Q: The target is barrier-to-autointegration factor: MTTSQKHRDFVAEPMGEKPVGSLAGIGEVLGKKLEERGFDKAYVVLGQFLVLKKDEDLFREWLKDTCGANAKQSRDCFGCLREWCDAFL

The starting antibody Fv is: VH: QVQLVQSGAEVKKPGASVKVSCKASGYNFPLSFINWMRQAPGQGLEWMGWIFPYNGVTTYADKFQGRVTFTLDTSISTAYMELSRLRSDDTAVYYCARLGIFDPGDLPLMEIWGQGTLVTVSS VL: DVVMTQSPLSLPVTLGQPASISCRSSQSPPNPRAERNRHWYLQKPGQSPQLLIYLLSNRASGVPDRFSGSGSGTDFTLKISRVEAEDVGVYYCMQGIAMLYTFGQGTKLEIK

The two are predicted to dock like this:
Amino acid sequence: MTTSQKHRDFVAEPMGEKPVGSLAGIGEVLGKKLEERGFDKAYVVLGQFLVLKKDEDLFREWLKDTCGANAKQSRDCFGCLREWCDAFL
Amino acid sequence: QVQLVQSGAEVKKPGASVKVSCKASGYNFPLSFINWMRQAPGQGLEWMGWIFPYNGVTTYADKFQGRVTFTLDTSISTAYMELSRLRSDDTAVYYCARLGIFDPGDLPLMEIWGQGTLVTVSS
Amino acid sequence: DVVMTQSPLSLPVTLGQPASISCRSSQSPPNPRAERNRHWYLQKPGQSPQLLIYLLSNRASGVPDRFSGSGSGTDFTLKISRVEAEDVGVYYCMQGIAMLYTFGQGTKLEIK
Repeated sequence: MTTSQKHRDFVAEPMGEKPVGSLAGIGEVLGKKLEERGFDKAYVVLGQFLVLKKDEDLFREWLKDTCGANAKQSRDCFGCLREWCDAFL
Repeated sequence: QVQLVQSGAEVKKPGASVKVSCKASGYNFPLSFINWMRQAPGQGLEWMGWIFPYNGVTTYADKFQGRVTFTLDTSISTAYMELSRLRSDDTAVYYCARLGIFDPGDLPLMEIWGQGTLVTVSS
Repeated sequence: DVVMTQSPLSLPVTLGQPASISCRSSQSPPNPRAERNRHWYLQKPGQSPQLLIYLLSNRASGVPDRFSGSGSGTDFTLKISRVEAEDVGVYYCMQGIAMLYTFGQGTKLEIK
């Protein structure tokens, strides 16, 4: 299974202050919903991912509850953050 | 200029606790991880864990789980490491180090280290 | 727990000669990106550790090009093409897996 170009771009370098929409699975609609809840940068979502101890079920459920992510979107976002952490943390 | 400056040497008795401070300057303190390491006399480096100052999340190495606590005072850009129930084999130099991942030009690595704090545990 | 095994632990070298230090992890990296989360530090006498090589093969700022890093799988290597007097100290490998860091036991490089 191939990962998306968005996923590959995100995990290729430190995230800096990239917007939340840079995360795989997070498009314009979900990004706006996340921004409305205070999650405007990728590093803010990383912070929540770490609070949840990188637990897949907890993170994906949080993402669904927070911005309405579907199963594919939450899986893609989780995988993106996990691979980024494997590379840089 | 990015710096980490640690508190001075400590002498403690077995069973006591020690709290080492690590004051950061020259960068955006919340947006870097602070790692803690120690080095017993004549021995190698040992990683103890890290804290993410942005939200206070910690990870501790299994060996230290239950005895070490990392805390912060973000108003003065300072991280703390507290080690409890000290034993003589906790005698070591304790280091903090910055793991930068968020500021422009940061590398995801521990390039900036504090000067070290000698903690001596003796009866 | 991950165990990092360095060899050799003691490395006497003649000035101007090459040196090589290897490090082996007890765990395979979980994916190719984690394979790059491997680094080398030098601790000169009386100093804090200083970064030499990061992400397997990149030299830190100010590190001479006689230092190089490489590796794959469980093994990675630091090479010094021509040892200089200022290279004396203890070399440590380090690896991050699942946000947990492990240092090797160190290699003391000395000029003989």

A: Every structure and outcome here reflects a prediction model's view of the interface, not a laboratory measurement.

Q: Numbering each chain sequentially, does glycine in place of heavy-chain Phe102 undermine what the starting design already does well?

A: No, it is predicted to build on it, and becomes the running best. This CDR-H3 position gives up packing against target Met15, Tyr43 and Leu46, but both it and heavy-chain Ile101 gain backbone hydrogen bonds to target Gly16. Removing the ring probably lets the two backbones approach closely enough to pair.

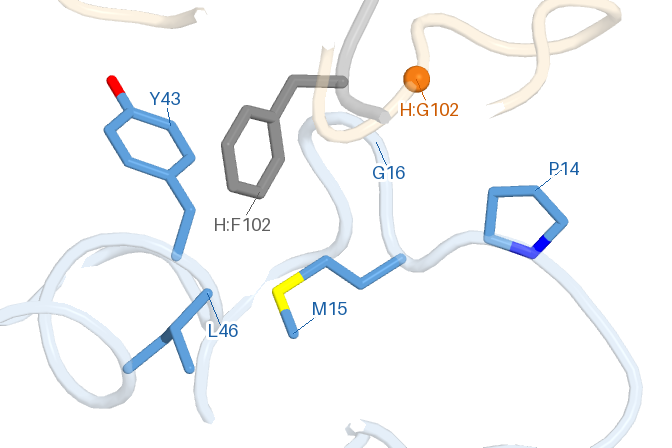
Glycine (orange) in place of heavy-chain Phe102 (gray), with target residues including Met15, Gly16 and Tyr43 in blue. Each close-up shows one of several predicted models, with close polar atoms joined by dashes; the discussion ignores those that don't recur across predictions.

Q: Does aspartate in place of light-chain Ala98 disrupt association with the target?

A: No, predicted association improves, and the mutation is kept. Alanine in CDR-L3 only grazes target Lys54, whereas aspartate forms a salt bridge with it. Pairing those charges likely explains the gain.

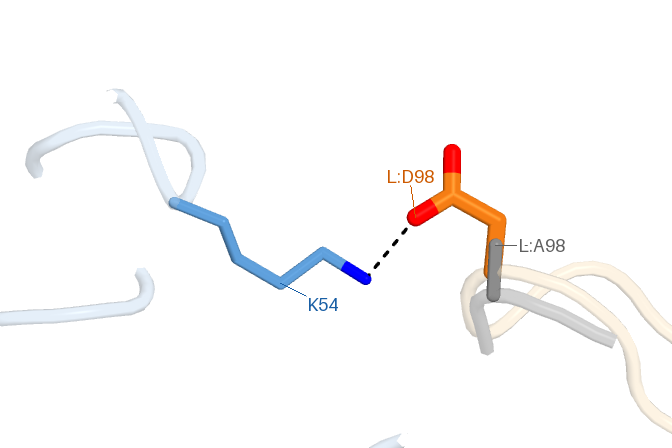
Aspartate in place of light-chain Ala98, with target Lys54.

Q: How does isoleucine in place of heavy-chain Phe52 change binding?

A: It erodes predicted binding. The CDR-H2 ring rests against target Gly47, while isoleucine merely brushes target Leu50, and heavy-chain Val57 loses target Val51. Glycine leaves a helix surface exposed, which a flat ring may cover better than a branched chain.

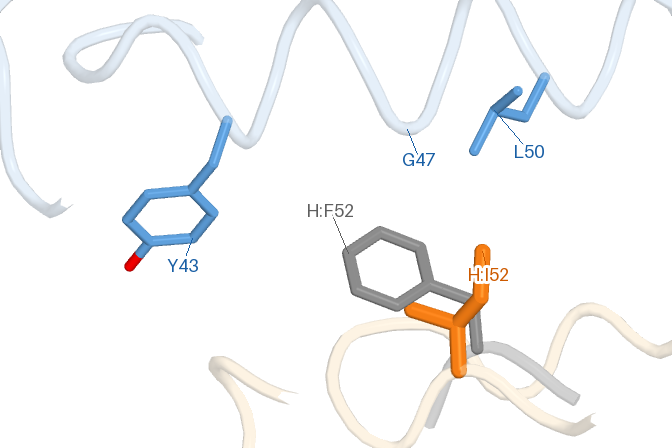
Isoleucine in place of heavy-chain Phe52, with target Gly47 and Leu50.

Q: Would threonine in place of heavy-chain Ile101 be a step backward?

A: Yes, modelled binding worsens. Threonine keeps this CDR-H3 position's backbone bond to target Gly16 and its contact with target Trp84, but loses target Tyr43. A smaller, more polar side chain seems less suited to these aromatic neighbours.

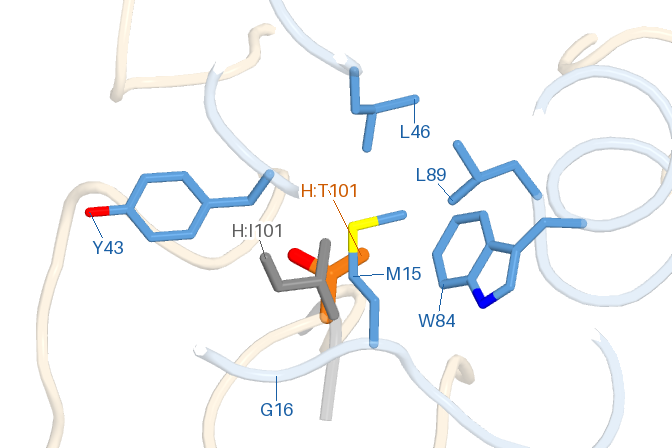
Threonine in place of heavy-chain Ile101, with target Gly16, Tyr43 and Trp84.

Q: Does the variant with valine in place of heavy-chain Phe52 retain less affinity than the running best?

A: Yes, it is predicted to retain far less. Valine loses target Gly47 and finds no stable partner, while nearby heavy-chain Tyr54 loses target Tyr43. Together with isoleucine, this suggests that the shorter the reach here, the greater the cost.

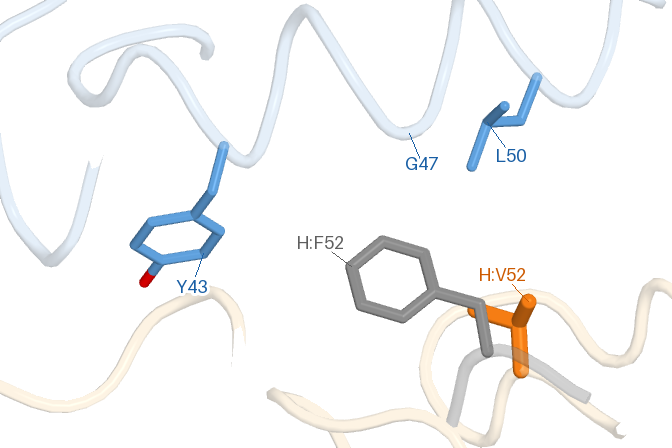
Valine in place of heavy-chain Phe52, with target Tyr43, Gly47 and Leu50.

Q: Do glycine in place of heavy-chain Glu111 and tyrosine in place of light-chain Arg33 together undermine the running best?

A: No, they improve greatly on it in the prediction, and both carry forward. In CDR-L1, tyrosine trades arginine's salt bridge with target Glu83 for a hydrogen bond and loses the bond to target Val11's backbone. It still lies against target Val11, Glu83 and Ala87, and adds Asp86. Position 111 in CDR-H3 has no lasting target contact before or after, but neither mutation can be credited alone.

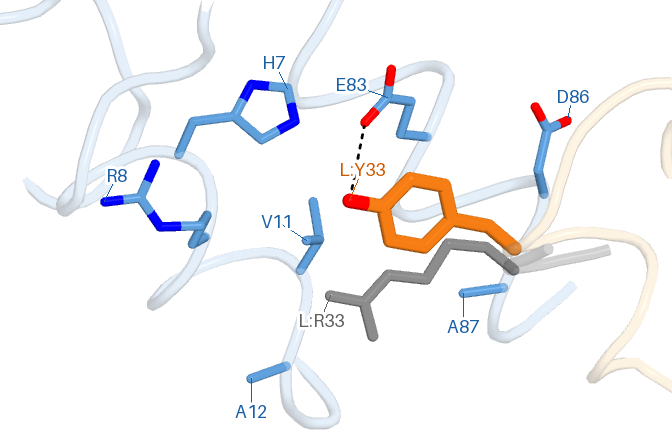
Tyrosine in place of light-chain Arg33, with target Val11, Glu83, Asp86 and Ala87.

Q: Does methionine in place of light-chain Tyr101 disrupt association?

A: Yes, computed association weakens. Methionine in CDR-L3 still touches target Leu89 but lacks tyrosine's hydrogen bond to its backbone. Either the missing bond or the missing ring could be responsible.

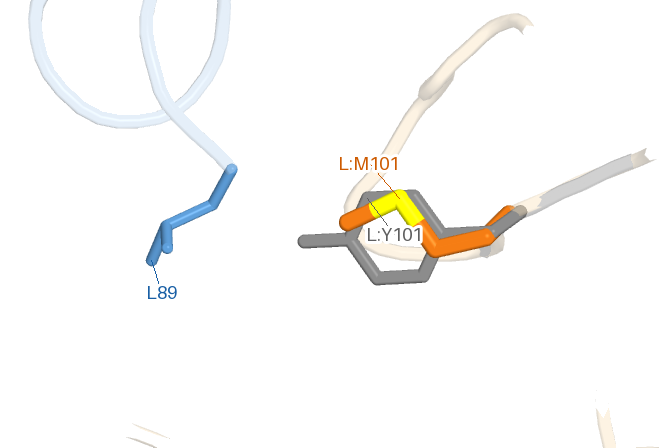
Methionine in place of light-chain Tyr101, with target Leu89.

Q: Briefly, what does glutamine in place of heavy-chain Asn55 do to binding?

A: It reduces predicted binding. Asparagine in CDR-H2 hydrogen-bonds to the backbone of target Gly47, while glutamine just rests against target Gly47 and Val51. The extra carbon probably moves the amide out of bonding position.

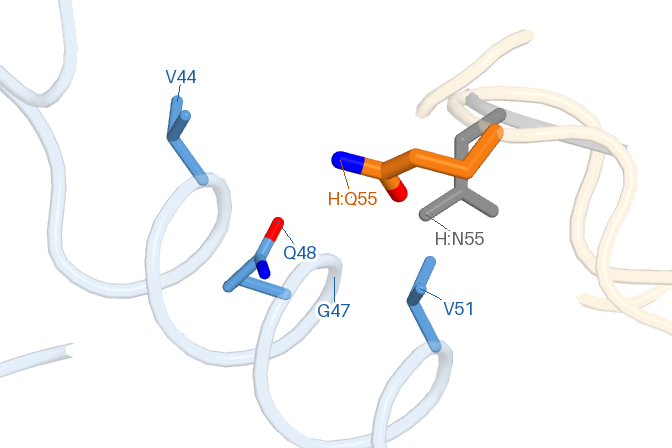
Glutamine in place of heavy-chain Asn55, with target Gly47 and Val51.

Q: Would tyrosine in place of heavy-chain Leu31 be a step backward?

A: Yes, predicted binding worsens sharply. Leucine in CDR-H1 contacts target Glu17 and Tyr43, and tyrosine keeps only the latter. The larger ring may fit poorly, though the contacts hardly explain so large a drop.

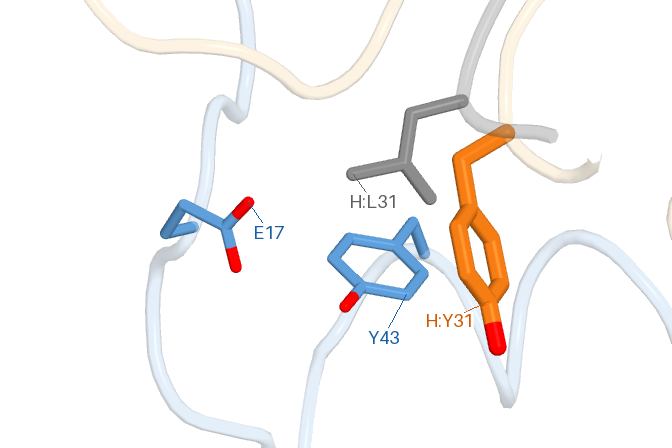
Tyrosine in place of heavy-chain Leu31, with target Glu17 and Tyr43.

Q: Does the variant with valine in place of light-chain Tyr33 retain less affinity?

A: No, expected affinity is about the same, and tyrosine stays. Valine keeps packing against target Glu83 and Ala87 but loses the hydrogen bond, along with target Val11 and Asp86. Tyrosine's extra contacts therefore seem dispensable.

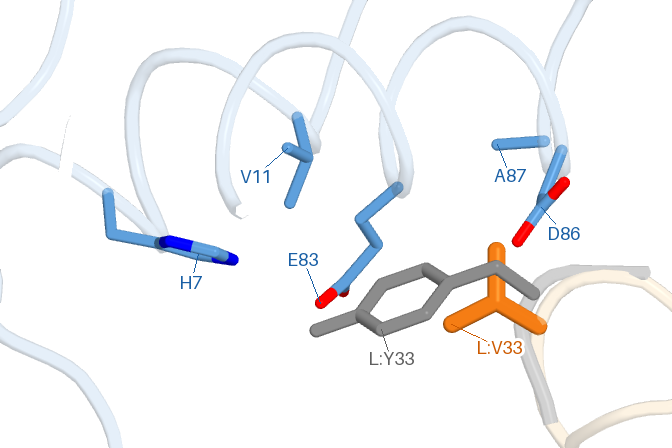
Valine in place of light-chain Tyr33, with target Val11, Glu83, Asp86 and Ala87.

Q: Does phenylalanine in place of light-chain Tyr101 undermine the running best?

A: No, it keeps pace in the prediction, though it is not adopted. Like methionine, it touches target Leu89 without the hydrogen bond, which suggests that the ring matters more than the hydroxyl. A new backbone bond from light-chain Met99 to target Leu89 may also compensate.

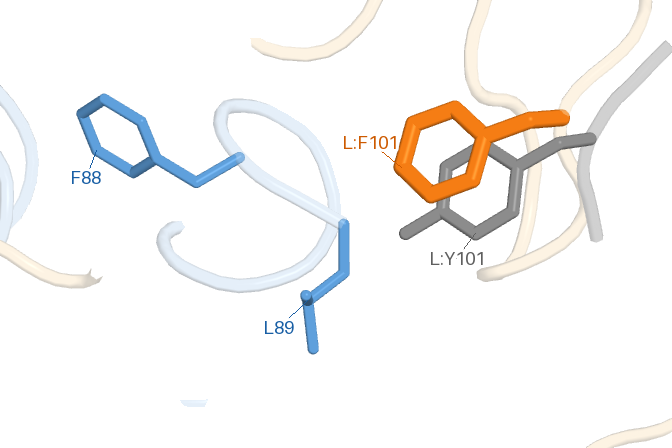
Phenylalanine in place of light-chain Tyr101, with target Phe88 and Leu89.

Q: Does glutamine in place of light-chain Leu55 disrupt association?

A: No, modelled association is essentially unaffected, and leucine stays. This CDR-L2 position exchanges packing against target Phe88 for a hydrogen bond to target Ala87's backbone, apparently an even trade.

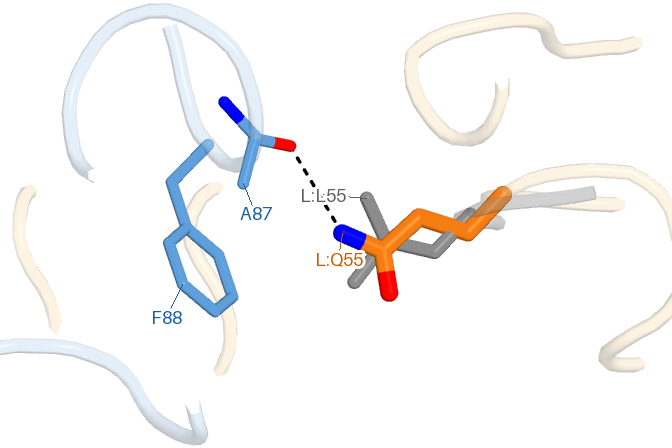
Glutamine in place of light-chain Leu55, with target Ala87 and Phe88.

Q: How do phenylalanine in place of heavy-chain Gly102 and leucine in place of light-chain Tyr33 change binding?

A: Together they severely erode predicted binding. The restored ring again meets target Met15, Tyr43 and Leu46, but its position loses the backbone bond to target Gly16, and heavy-chain Ile101 loses target Met15 and Tyr43. Leucine keeps only packing against target Val11 and Glu83. Earlier variants make the phenylalanine the likelier cause, but this pair cannot separate them.

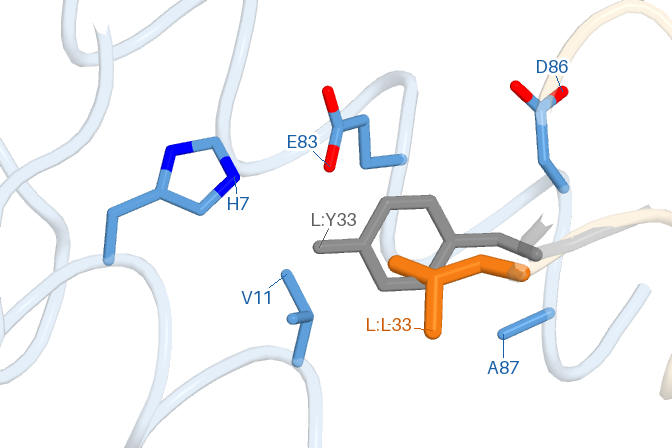
Leucine in place of light-chain Tyr33, with target Val11, Glu83, Asp86 and Ala87.

Q: Would phenylalanine in place of heavy-chain Leu109 be a step backward?

A: No, it is a predicted step forward and joins the running best. Leucine in CDR-H3 has no consistent target contact, whereas phenylalanine reaches target Phe88 and Leu89. This hydrophobic packing seems to outweigh losses elsewhere, including hydrogen bonds from heavy-chain Gly102 to target Gly16 and from light-chain Asn37 to target Asp86.

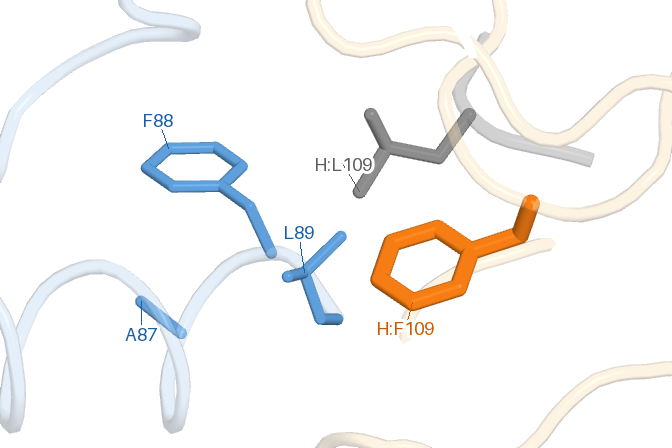
Phenylalanine in place of heavy-chain Leu109, with target Phe88 and Leu89.

Q: Does the variant with glutamate in place of heavy-chain Pro108 retain less affinity?

A: No, computed affinity is about level, and proline stays. Neither residue holds a contact with the target at this CDR-H3 position, which may explain the tolerance.

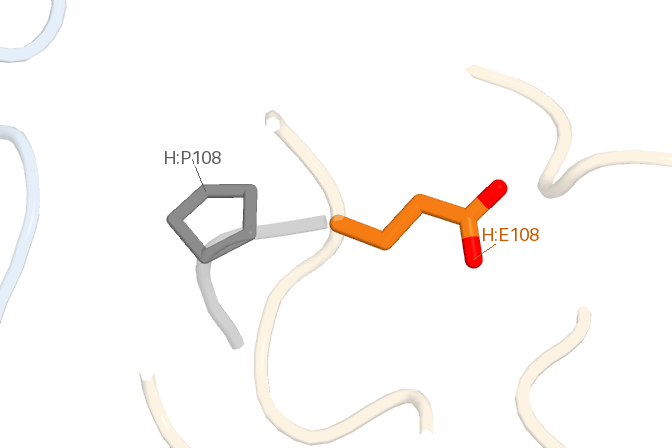
Glutamate in place of heavy-chain Pro108, with the old binder laid onto the new pose and no target residue close enough to draw.

Q: Do tryptophan in place of heavy-chain Phe33 and isoleucine in place of heavy-chain Phe109 undermine the running best?

A: Yes, they are predicted to undermine it badly. Tryptophan in CDR-H1 keeps target Leu50 and Leu89 and adds Leu46, but isoleucine loses target Leu89 and only skims Phe88. Heavy-chain Phe52, Asn55 and Val57 also lose packing, perhaps because the bulkier tryptophan displaces CDR-H2. This variant alone cannot divide the blame.

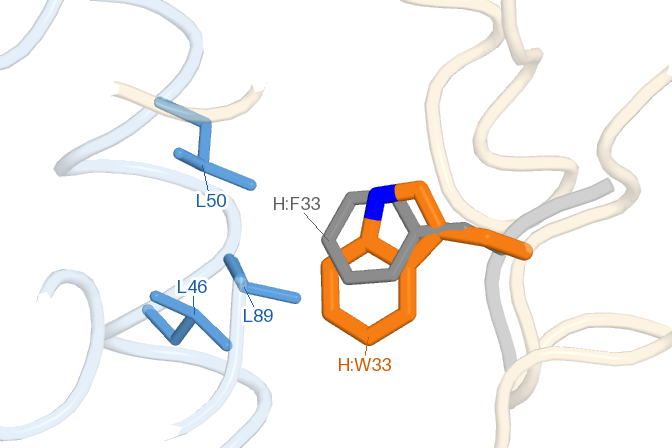
Tryptophan in place of heavy-chain Phe33, with target Leu46, Leu50 and Leu89.

Q: Does glutamate in place of light-chain Asp98 disrupt association?

A: No, predicted association is much the same, and aspartate stays. The salt bridge with target Lys54 fades to a glancing contact. Since alanine fares worse than aspartate, negative charge nearby may matter more than an exact bridge.

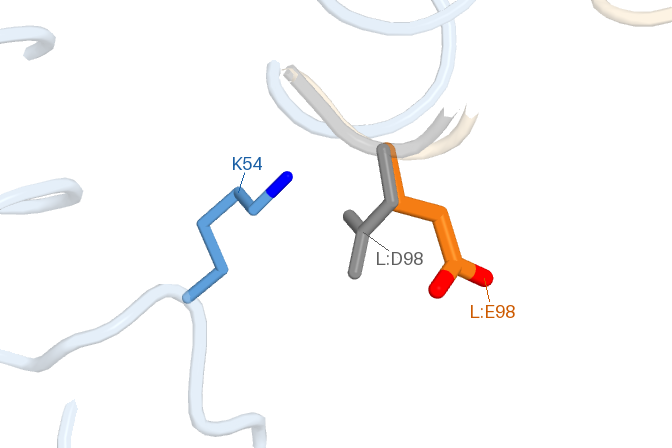
Glutamate in place of light-chain Asp98, with target Lys54.

Q: How does isoleucine in place of heavy-chain Phe109 change binding on its own?

A: It weakens predicted binding. The position loses target Phe88 and Leu89, so isoleucine, like leucine, seems to lack the ring's reach. The drop is smaller than with tryptophan at heavy-chain position 33 as well, suggesting that tryptophan adds its own cost in that pair.

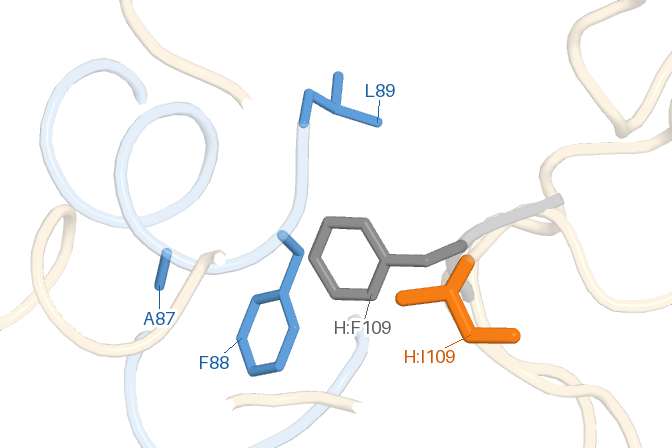
Isoleucine in place of heavy-chain Phe109, with target Phe88 and Leu89.

Q: Which design ranks best overall?

A: The one with heavy-chain Gly102, Phe109 and Gly111 and light-chain Tyr33 and Asp98. It is predicted to bind far better than the start, with a confidently modelled interface: VH: QVQLVQSGAEVKKPGASVKVSCKASGYNFPLSFINWMRQAPGQGLEWMGWIFPYNGVTTYADKFQGRVTFTLDTSISTAYMELSRLRSDDTAVYYCARLGIGDPGDLPFMGIWGQGTLVTVSS VL: DVVMTQSPLSLPVTLGQPASISCRSSQSPPNPYAERNRHWYLQKPGQSPQLLIYLLSNRASGVPDRFSGSGSGTDFTLKISRVEAEDVGVYYCMQGIDMLYTFGQGTKLEIK

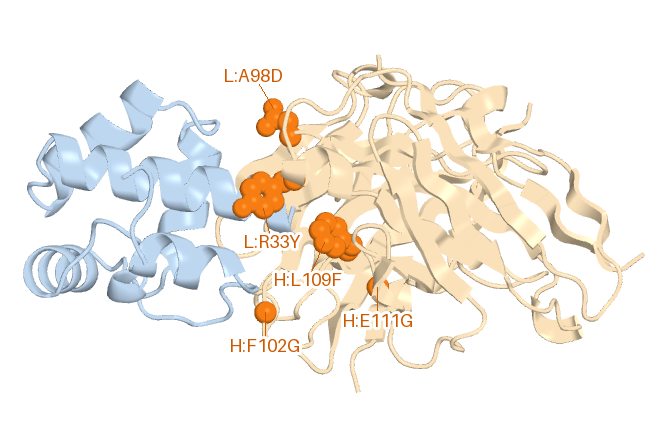
The final complex, with the target pale blue, the binder pale orange and side chains that differ from the start as orange spheres.

Q: What does this target want from a binder?

A: The predictions favor aromatic rings at heavy-chain 109 and light-chain 101, where the target ends in Phe88 and Leu89, and at heavy-chain 52 over target Gly47. They favor heavy-chain Gly102 beside a hydrophobic Ile101, whose backbone pairs with target Gly16. They also prefer the short amide of heavy-chain Asn55 at target Gly47, heavy-chain Leu31 against target Glu17 and Tyr43, and an acidic residue at light-chain 98 near target Lys54.

Light-chain 33 accepts tyrosine or valine, and light-chain 55 and heavy-chain 108 tolerate the polar replacements tried. In the heavy chain, the predictions disfavor smaller aliphatic residues at 52 and 109, phenylalanine at 102, threonine at 101, glutamine at 55, tyrosine at 31 and probably tryptophan at 33. In the light chain, they disfavor trading the ring at 101 for methionine.